A nanobody against a nucleotidyltransferase domain-containing protein

The target is a nucleotidyltransferase domain-containing protein from Candidatus Accumulibacter: MFGHEQSRWDELLQVLRDTFQTNKDIHAAWYYGSVARGEDEPHSDLDIAVIAPDGRVDETVESVRQALREVEDRLYLSCSVVGLSPSDVARLSGGDDWWQNMARDAKILKGVGPEPYAAKLIRQSTKT

The starting nanobody, numbered sequentially along its chain like the target, is: EVQLVESGGGLVQAGGSLRLSCVASGIITDDNLMAWYRQPPGNERDWVATIIDDDKFYADSVKGRFTVSRDNAKNTLYLQMNSLEPEDTATYYCWDFDNDIWGQGTLVTVSS

Structure prediction before any mutation:
């Protein structure tokens, strides 16, 4: 049966979209890396970035980790969750190599993509 | 509360052009991040284009063919679609990121 591992990724991604849609602290969320490129191998992690307000990043990441535990265990899949604040995005988008690589691969789970999100933040800072 | 209404969809032959409009009931400015999404029949909503101020971003599948723009005096967001392909067939939605408001959508059908 073709597509068994792909269907497990699809199920995990759907749980993520549902989880993020109801969490108002998540401004944007993306998946990236080998799964987003279609280059995943057995035991690849799903790399996820979530954007939450300054001061609420750790709480938001923990909430995401808790929501994922059952589906990760059931599907034998693993997520790597990185939390960023708007301040982190503004800083990293200014030339950080990790940011550039993540933004190139990113697929949207919630909100807008990394490049327009960063552009909005930079524009807001130059107008104050 | 801001409401968004899309228009300009219709049937067009491949290679043709359409311009979609999205009229906002409230004032939109250069600081609003506005986007176009599309939902092909039987598929999920896909990102198409985003605009904030003069910065414009496009999905790879539409780069060079589609242009997003806005006219703040008319509270209107536009999507100019050129060199249309059958794969561009979808319901097109505008979205106001700042207010998290979606329009009702306008159907574009591209015949081969």

All structures and outcomes described here are computed predictions, and none comes from an experiment.

The first round combines the binder mutations Asp30Asn in CDR1 and Ile52Arg in CDR2. Asp30 only grazes target Arg123, while Ile52 rests against target Lys120 and Arg123. The pair scores below the starting design, which remains the baseline. No reliable pose emerges. An arginine beside two positive target side chains would plausibly be repelled, although the effects of the two mutations cannot be separated.

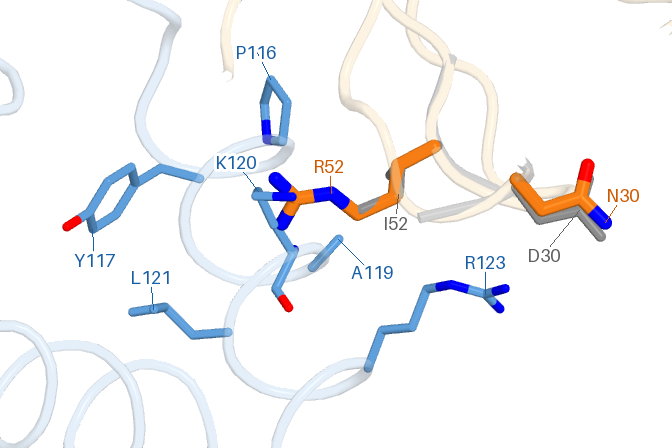
Ile52Arg and Asp30Asn are laid onto the earlier pose near target Lys120 and Arg123, with old side chains gray, new ones orange and target residues blue. Only one of the repeated predictions is pictured each time, with dashes for its possible hydrogen bonds; the description keeps to bonds found in a majority of the models.

Ile52Trp changes only the isoleucine that lies against target Lys120 and Arg123. It is predicted to diminish binding greatly. The complex again cannot be modelled with confidence, so any explanation is tentative. Tryptophan and arginine are both larger than isoleucine, which suggests that this site has little room to spare.

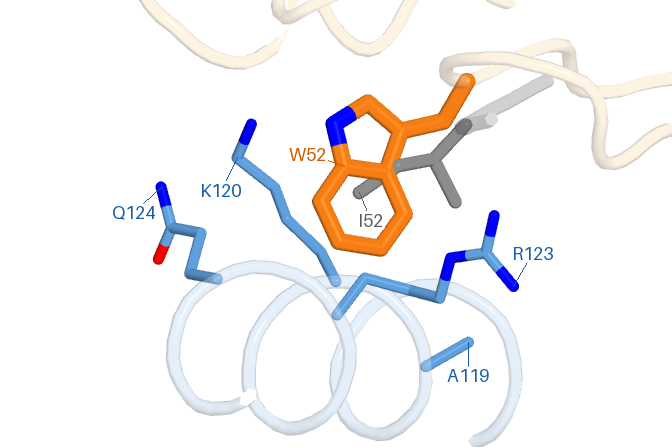
Ile52Trp is shown with target Ala119, Lys120, Arg123 and Gln124.

In CDR3, Trp95Tyr replaces a ring that contacts target Gly111 and Val112. The variant scores far above the baseline and takes its place. Tyr95 keeps only the Gly111 contact, but binder Phe97 now reaches target His27 and Gly111, while binder Phe57 loses touch with target Ala119. The smaller ring may let CDR3 settle more comfortably against the target loop.

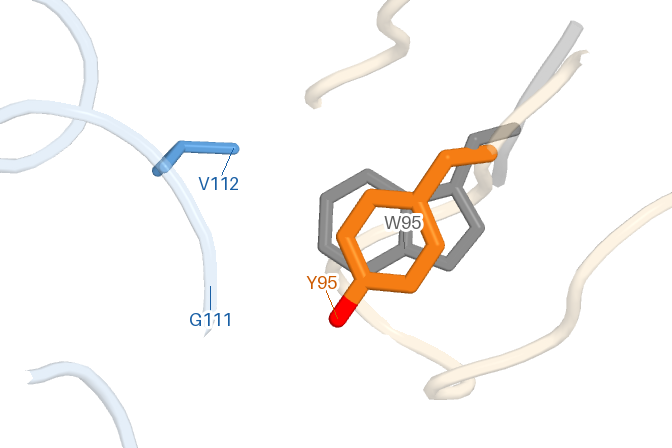
Trp95Tyr is shown beside target Gly111 and Val112.

Asp31Tyr alters a CDR1 residue that forms salt bridges with target Arg123 and Lys127, leans on Lys127 and makes a backbone hydrogen bond to Lys120. The mutation is predicted to diminish binding. Tyrosine retains the hydrogen bond and the packing but cannot form the salt bridges. A new bridge from binder Asp55 to Arg123 and a contact from binder Phe97 to Lys120 apparently do not make up the loss.

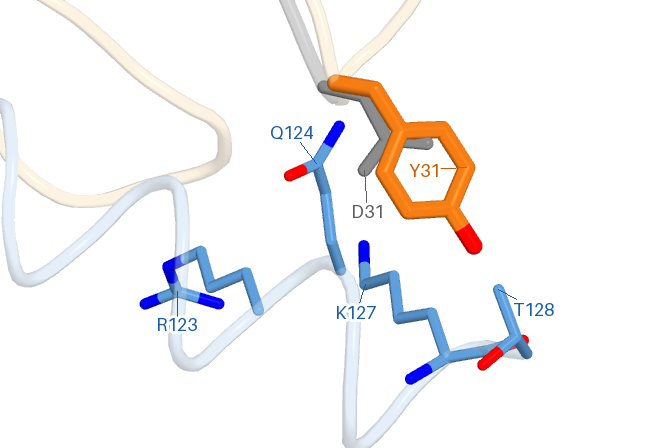
Asp31Tyr appears with target Arg123, Gln124, Lys127 and Thr128.

Phe57Trp enlarges a CDR2 ring that sits against target Glu115 and Pro116. This round is predicted to boost binding, and Trp57 joins Tyr95 in the baseline. The indole keeps both contacts, extends to target Ala119 and forms a hydrogen bond with Glu115. Its broader face probably covers this end of the target helix better, and its ring NH is a donor that phenylalanine lacks.

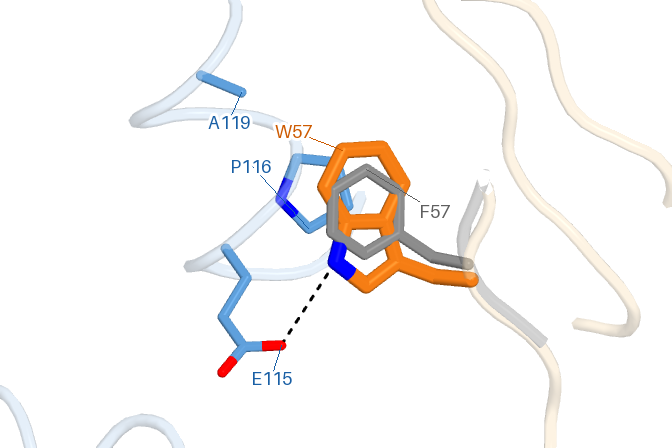
Phe57Trp is drawn with target Glu115, Pro116 and Ala119.

Thr50Phe and Lys56Leu come together in CDR2. Thr50 touches target Pro116, whereas Lys56 has no lasting contact with the target. The pair scores above the baseline, and both mutations are carried forward. Phe50 spans target Ile108, Val112 and Pro116, Leu56 stays unengaged, and binder Trp57 loses its hydrogen bond to Glu115. Fuller coverage of a hydrophobic patch is the likely benefit, though this round alone cannot assign it to either mutation.

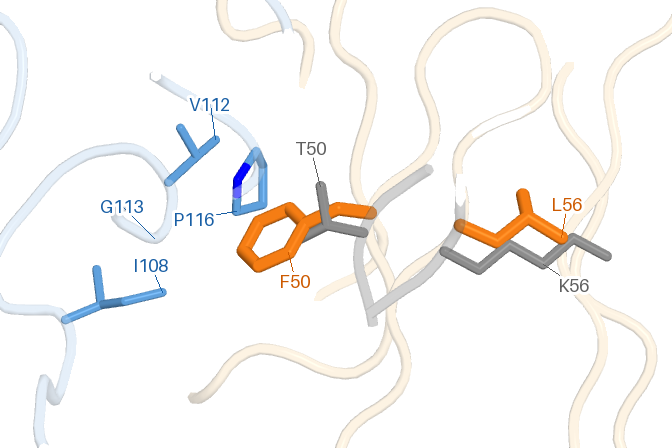
Thr50Phe and Lys56Leu are shown with target Ile108, Val112, Gly113 and Pro116.

Asp31Glu lengthens the acidic binder side chain that pairs with target Arg123 and Lys127. Predicted binding is essentially unchanged, and the baseline keeps aspartate. Glu31 holds the backbone hydrogen bond to target Lys120 but loses the salt bridges and the packing against Lys127. Since tyrosine carries a cost here and glutamate does not, a negative charge near this basic helix may matter more than any particular ion pair.

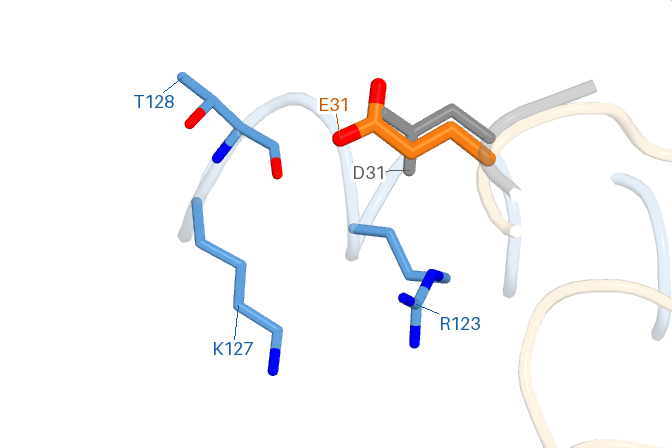
Asp31Glu appears beside target Arg123, Lys127 and Thr128.

Phe50Val shrinks the binder residue that lies across target Ile108, Val112 and Pro116. The result falls below the baseline. Valine reaches only Pro116, as the original threonine does. Being hydrophobic therefore seems insufficient here, and the side chain probably also needs the size to span the patch. Because Leu56 is still present, this comparison supports a contribution from Phe50 itself.

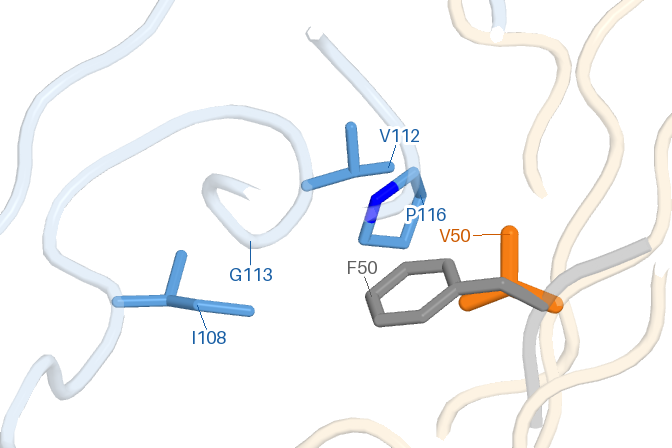
Phe50Val is drawn with target Ile108, Val112, Gly113 and Pro116.

In CDR3, Asp98Ser replaces a carboxylate that forms a salt bridge with target Lys120. The change is predicted to diminish binding. Serine merely brushes the lysine, and binder Asp31 also loses its backbone hydrogen bond to it, although binder Phe97 gains a contact there. The aspartate may both attract Lys120 and help hold the neighbouring parts of the interface in register.

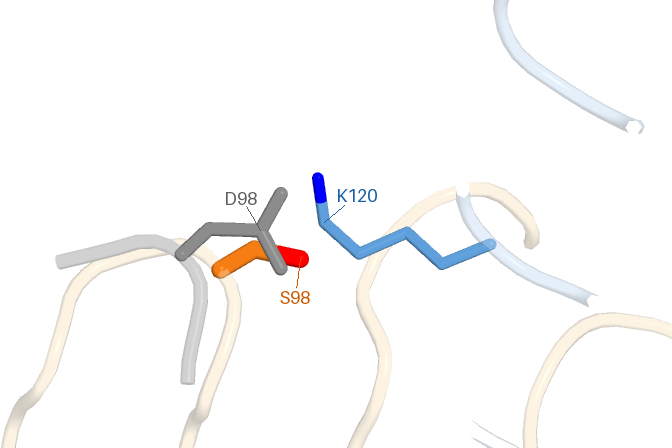
Asp98Ser is shown next to target Lys120.

The next round pairs Asp30Tyr in CDR1 with Phe97Met in CDR3. Asp30 lies at the fringe of target Arg123, and Phe97 presses against target Gly111, Val112 and Tyr117. Together the mutations score far below the baseline. Tyr30 finds no stable partner, and Met97 keeps Val112 and Tyr117 but loses Gly111. A flexible chain may fit this surface less well than a flat ring, but removing the negative charge at position 30 could also contribute.

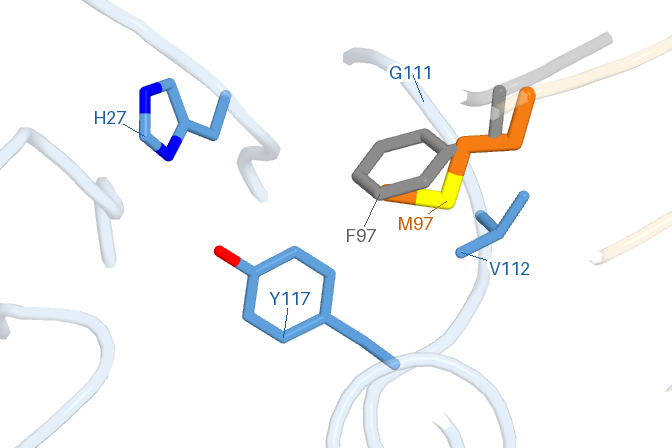
Phe97Met appears with target His27, Gly111, Val112 and Tyr117.

Asn32Tyr puts a ring at a CDR1 position that makes only marginal contact with target Lys120. The variant scores about level with the baseline and is not kept. Tyrosine engages the lysine no more than asparagine does. Binder Asp55 takes over the salt bridge to target Arg123 from Asp31, which also stops packing against Lys127, and these shifts may roughly cancel.

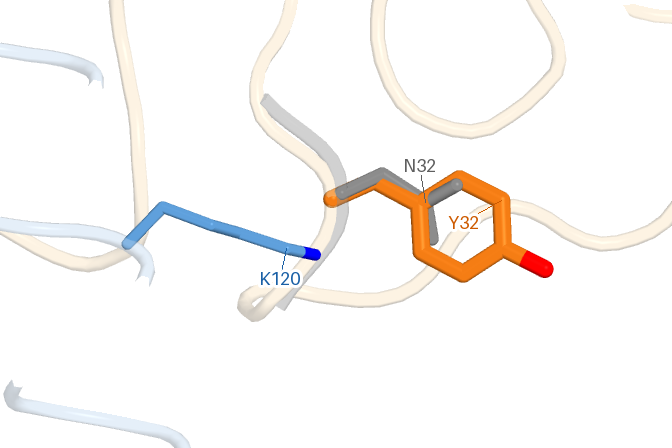
Asn32Tyr is drawn near target Lys120.

Trp57Met exchanges the binder indole that covers target Glu115, Pro116 and Ala119 for a flexible chain. It is predicted to diminish binding sharply. Methionine retains Glu115 and Pro116 but not Ala119, and a new salt bridge between binder Glu44 and target Arg17 does not rescue it. The helix appears to prefer a broad, rigid partner at this spot.

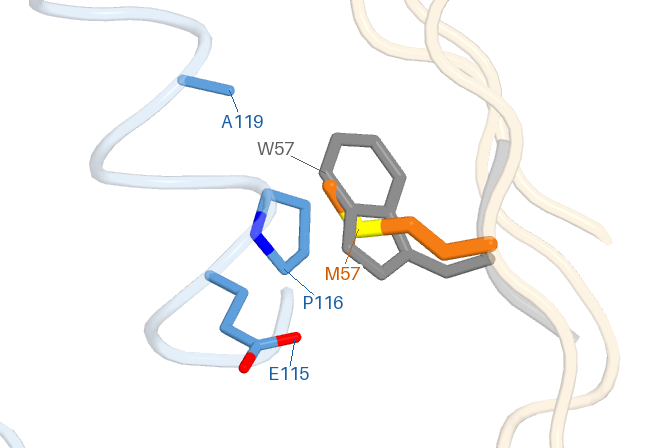
Trp57Met is shown with target Glu115, Pro116 and Ala119.

Asp55Ser removes the charge from a CDR2 residue that just skims target Ala119. Predicted binding hardly moves, and the baseline stands. Serine makes no persistent contact with the target. Although Asp55 pairs with target Arg123 in some variants, it seems to contribute little in the baseline.

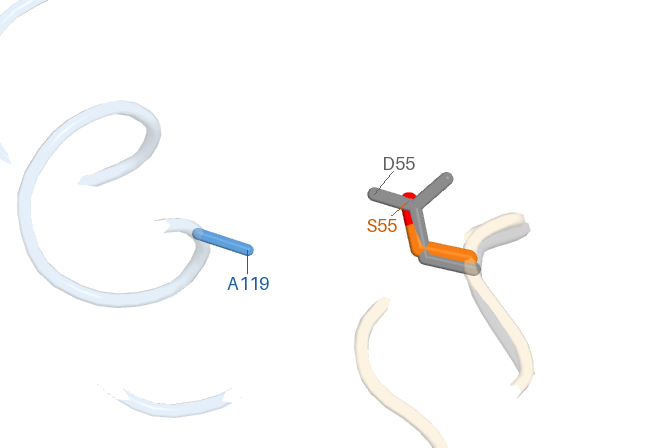
Asp55Ser appears near target Ala119.

Asp98Tyr places an aromatic ring where the binder has its salt bridge to target Lys120. This variant scores far below the baseline and yields no dependable pose from which to read contacts. Serine and tyrosine both remove the charge, and the larger penalty here may reflect the added difficulty of accommodating a bulky ring.

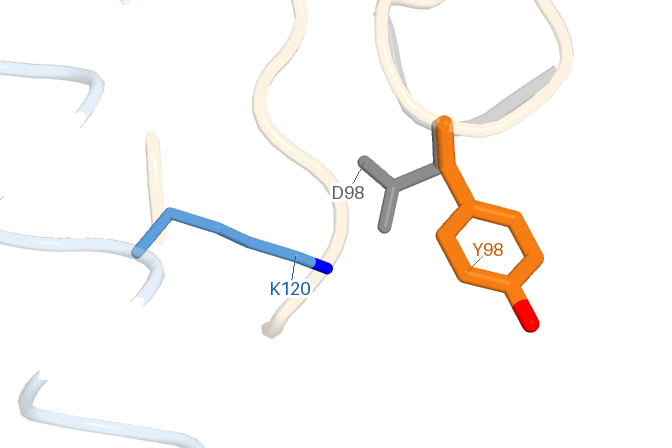
Asp98Tyr is laid onto the earlier pose beside target Lys120.

Asp55Glu keeps the charge but extends the binder side chain at the edge of target Ala119. The outcome is on a par with the baseline, so aspartate stays. Glutamate likewise only grazes Ala119, and a salt bridge from binder Glu44 to target Arg17 appears without evident benefit. Together with the serine variant, this suggests a peripheral position that tolerates modest changes in length or charge.

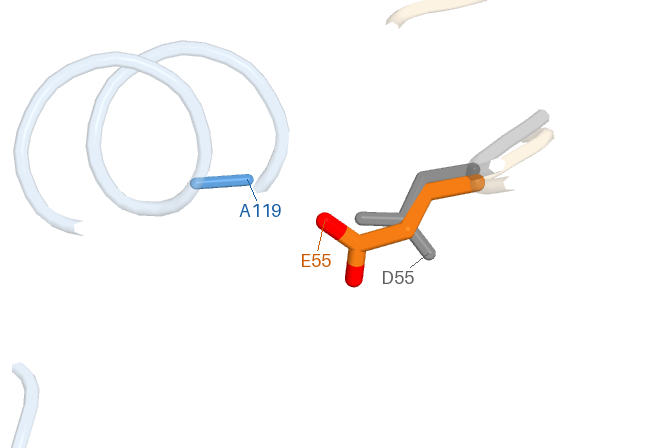
Asp55Glu is drawn beside target Ala119.

Phe50Thr and Trp57Phe return two binder positions to their starting residues. In the baseline, Phe50 contacts target Ile108, Val112 and Pro116, and Trp57 contacts Glu115, Pro116 and Ala119. The double mutation is predicted to diminish binding greatly. Thr50 reaches only Pro116, while Phe57 touches the same residues as tryptophan, presumably over a smaller area. Leu56 is retained, so the result points to the two larger rings as important contributors, without dividing the loss between them.

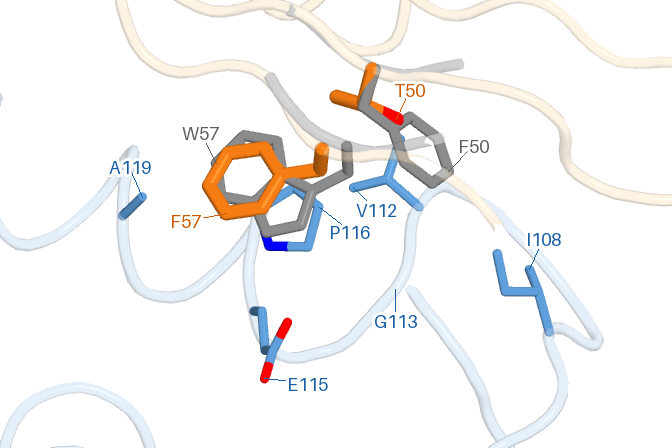
Phe50Thr and Trp57Phe are shown with target Ile108, Val112, Glu115, Pro116 and Ala119.

Phe50Thr is then combined with Trp57Asp, again replacing the binder rings that meet at target Pro116 and extend to Ile108, Val112, Glu115 and Ala119. The combination scores far below the baseline. Thr50 touches Val112 and Pro116 but misses Ile108, and Asp57 has no sustained target contact. Lost hydrophobic coverage is the likely cause, perhaps compounded by repulsion between the new carboxylate and Glu115.

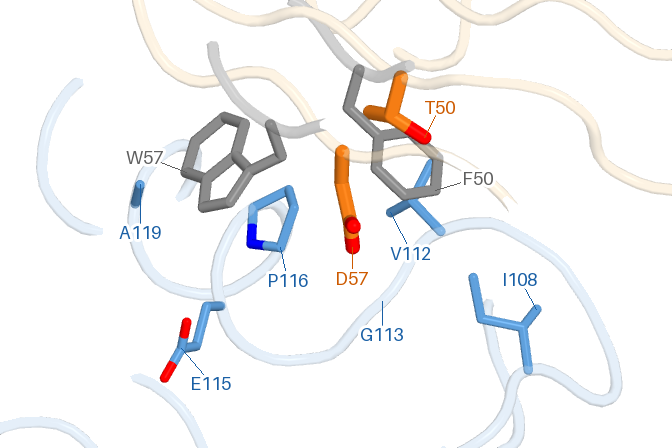
Phe50Thr and Trp57Asp appear with target Ile108, Val112, Glu115, Pro116 and Ala119.

The best design carries Thr50Phe, Lys56Leu, Phe57Trp and Trp95Tyr. It scores far above the starting nanobody, and its interface is predicted with confidence. Its sequence is: EVQLVESGGGLVQAGGSLRLSCVASGIITDDNLMAWYRQPPGNERDWVAFIIDDDLWYADSVKGRFTVSRDNAKNTLYLQMNSLEPEDTATYYCYDFDNDIWGQGTLVTVSS

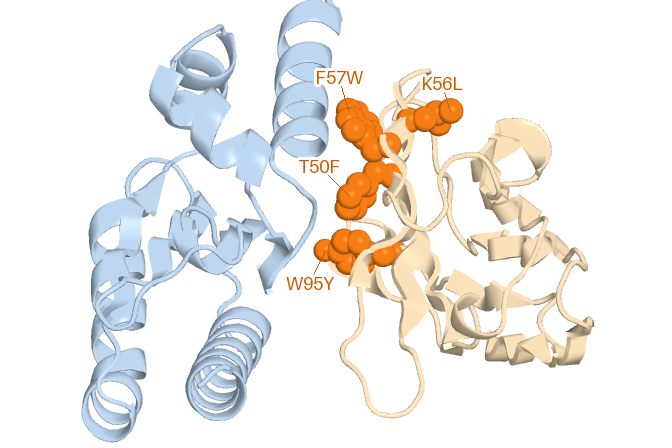
The whole final complex has the target in pale blue and the binder in pale orange, with side chains that differ from the start as orange spheres.

The predictions favor a binder that meets two neighbouring kinds of target surface. The first is largely nonpolar and runs from Ile108 through Gly111 and Val112 to Pro116, Tyr117 and Ala119. It is best served by aromatic binder residues, with phenylalanine at 50, tryptophan at 57 and tyrosine in preference to tryptophan at 95. Phe97 probably belongs in this group, though it is never changed alone. Binder Leu33 and framework Trp47 add packing, and framework Tyr37 hydrogen bonds to the backbone of target Gly111, but none of these is varied.

The second surface is the basic helix face formed by target Lys120, Arg123 and Lys127. Here the predictions favor acidic binder residues, with aspartate at 98 and either aspartate or glutamate at 31, alongside the untested Asp53 and a compact isoleucine at 52. Binder positions 32 and 55 tolerate the mutations tried but gain nothing from them. The changes to avoid are bulky residues at 52, loss of the negative charge at 31 or 98, and smaller side chains in place of the rings at 50 and 57.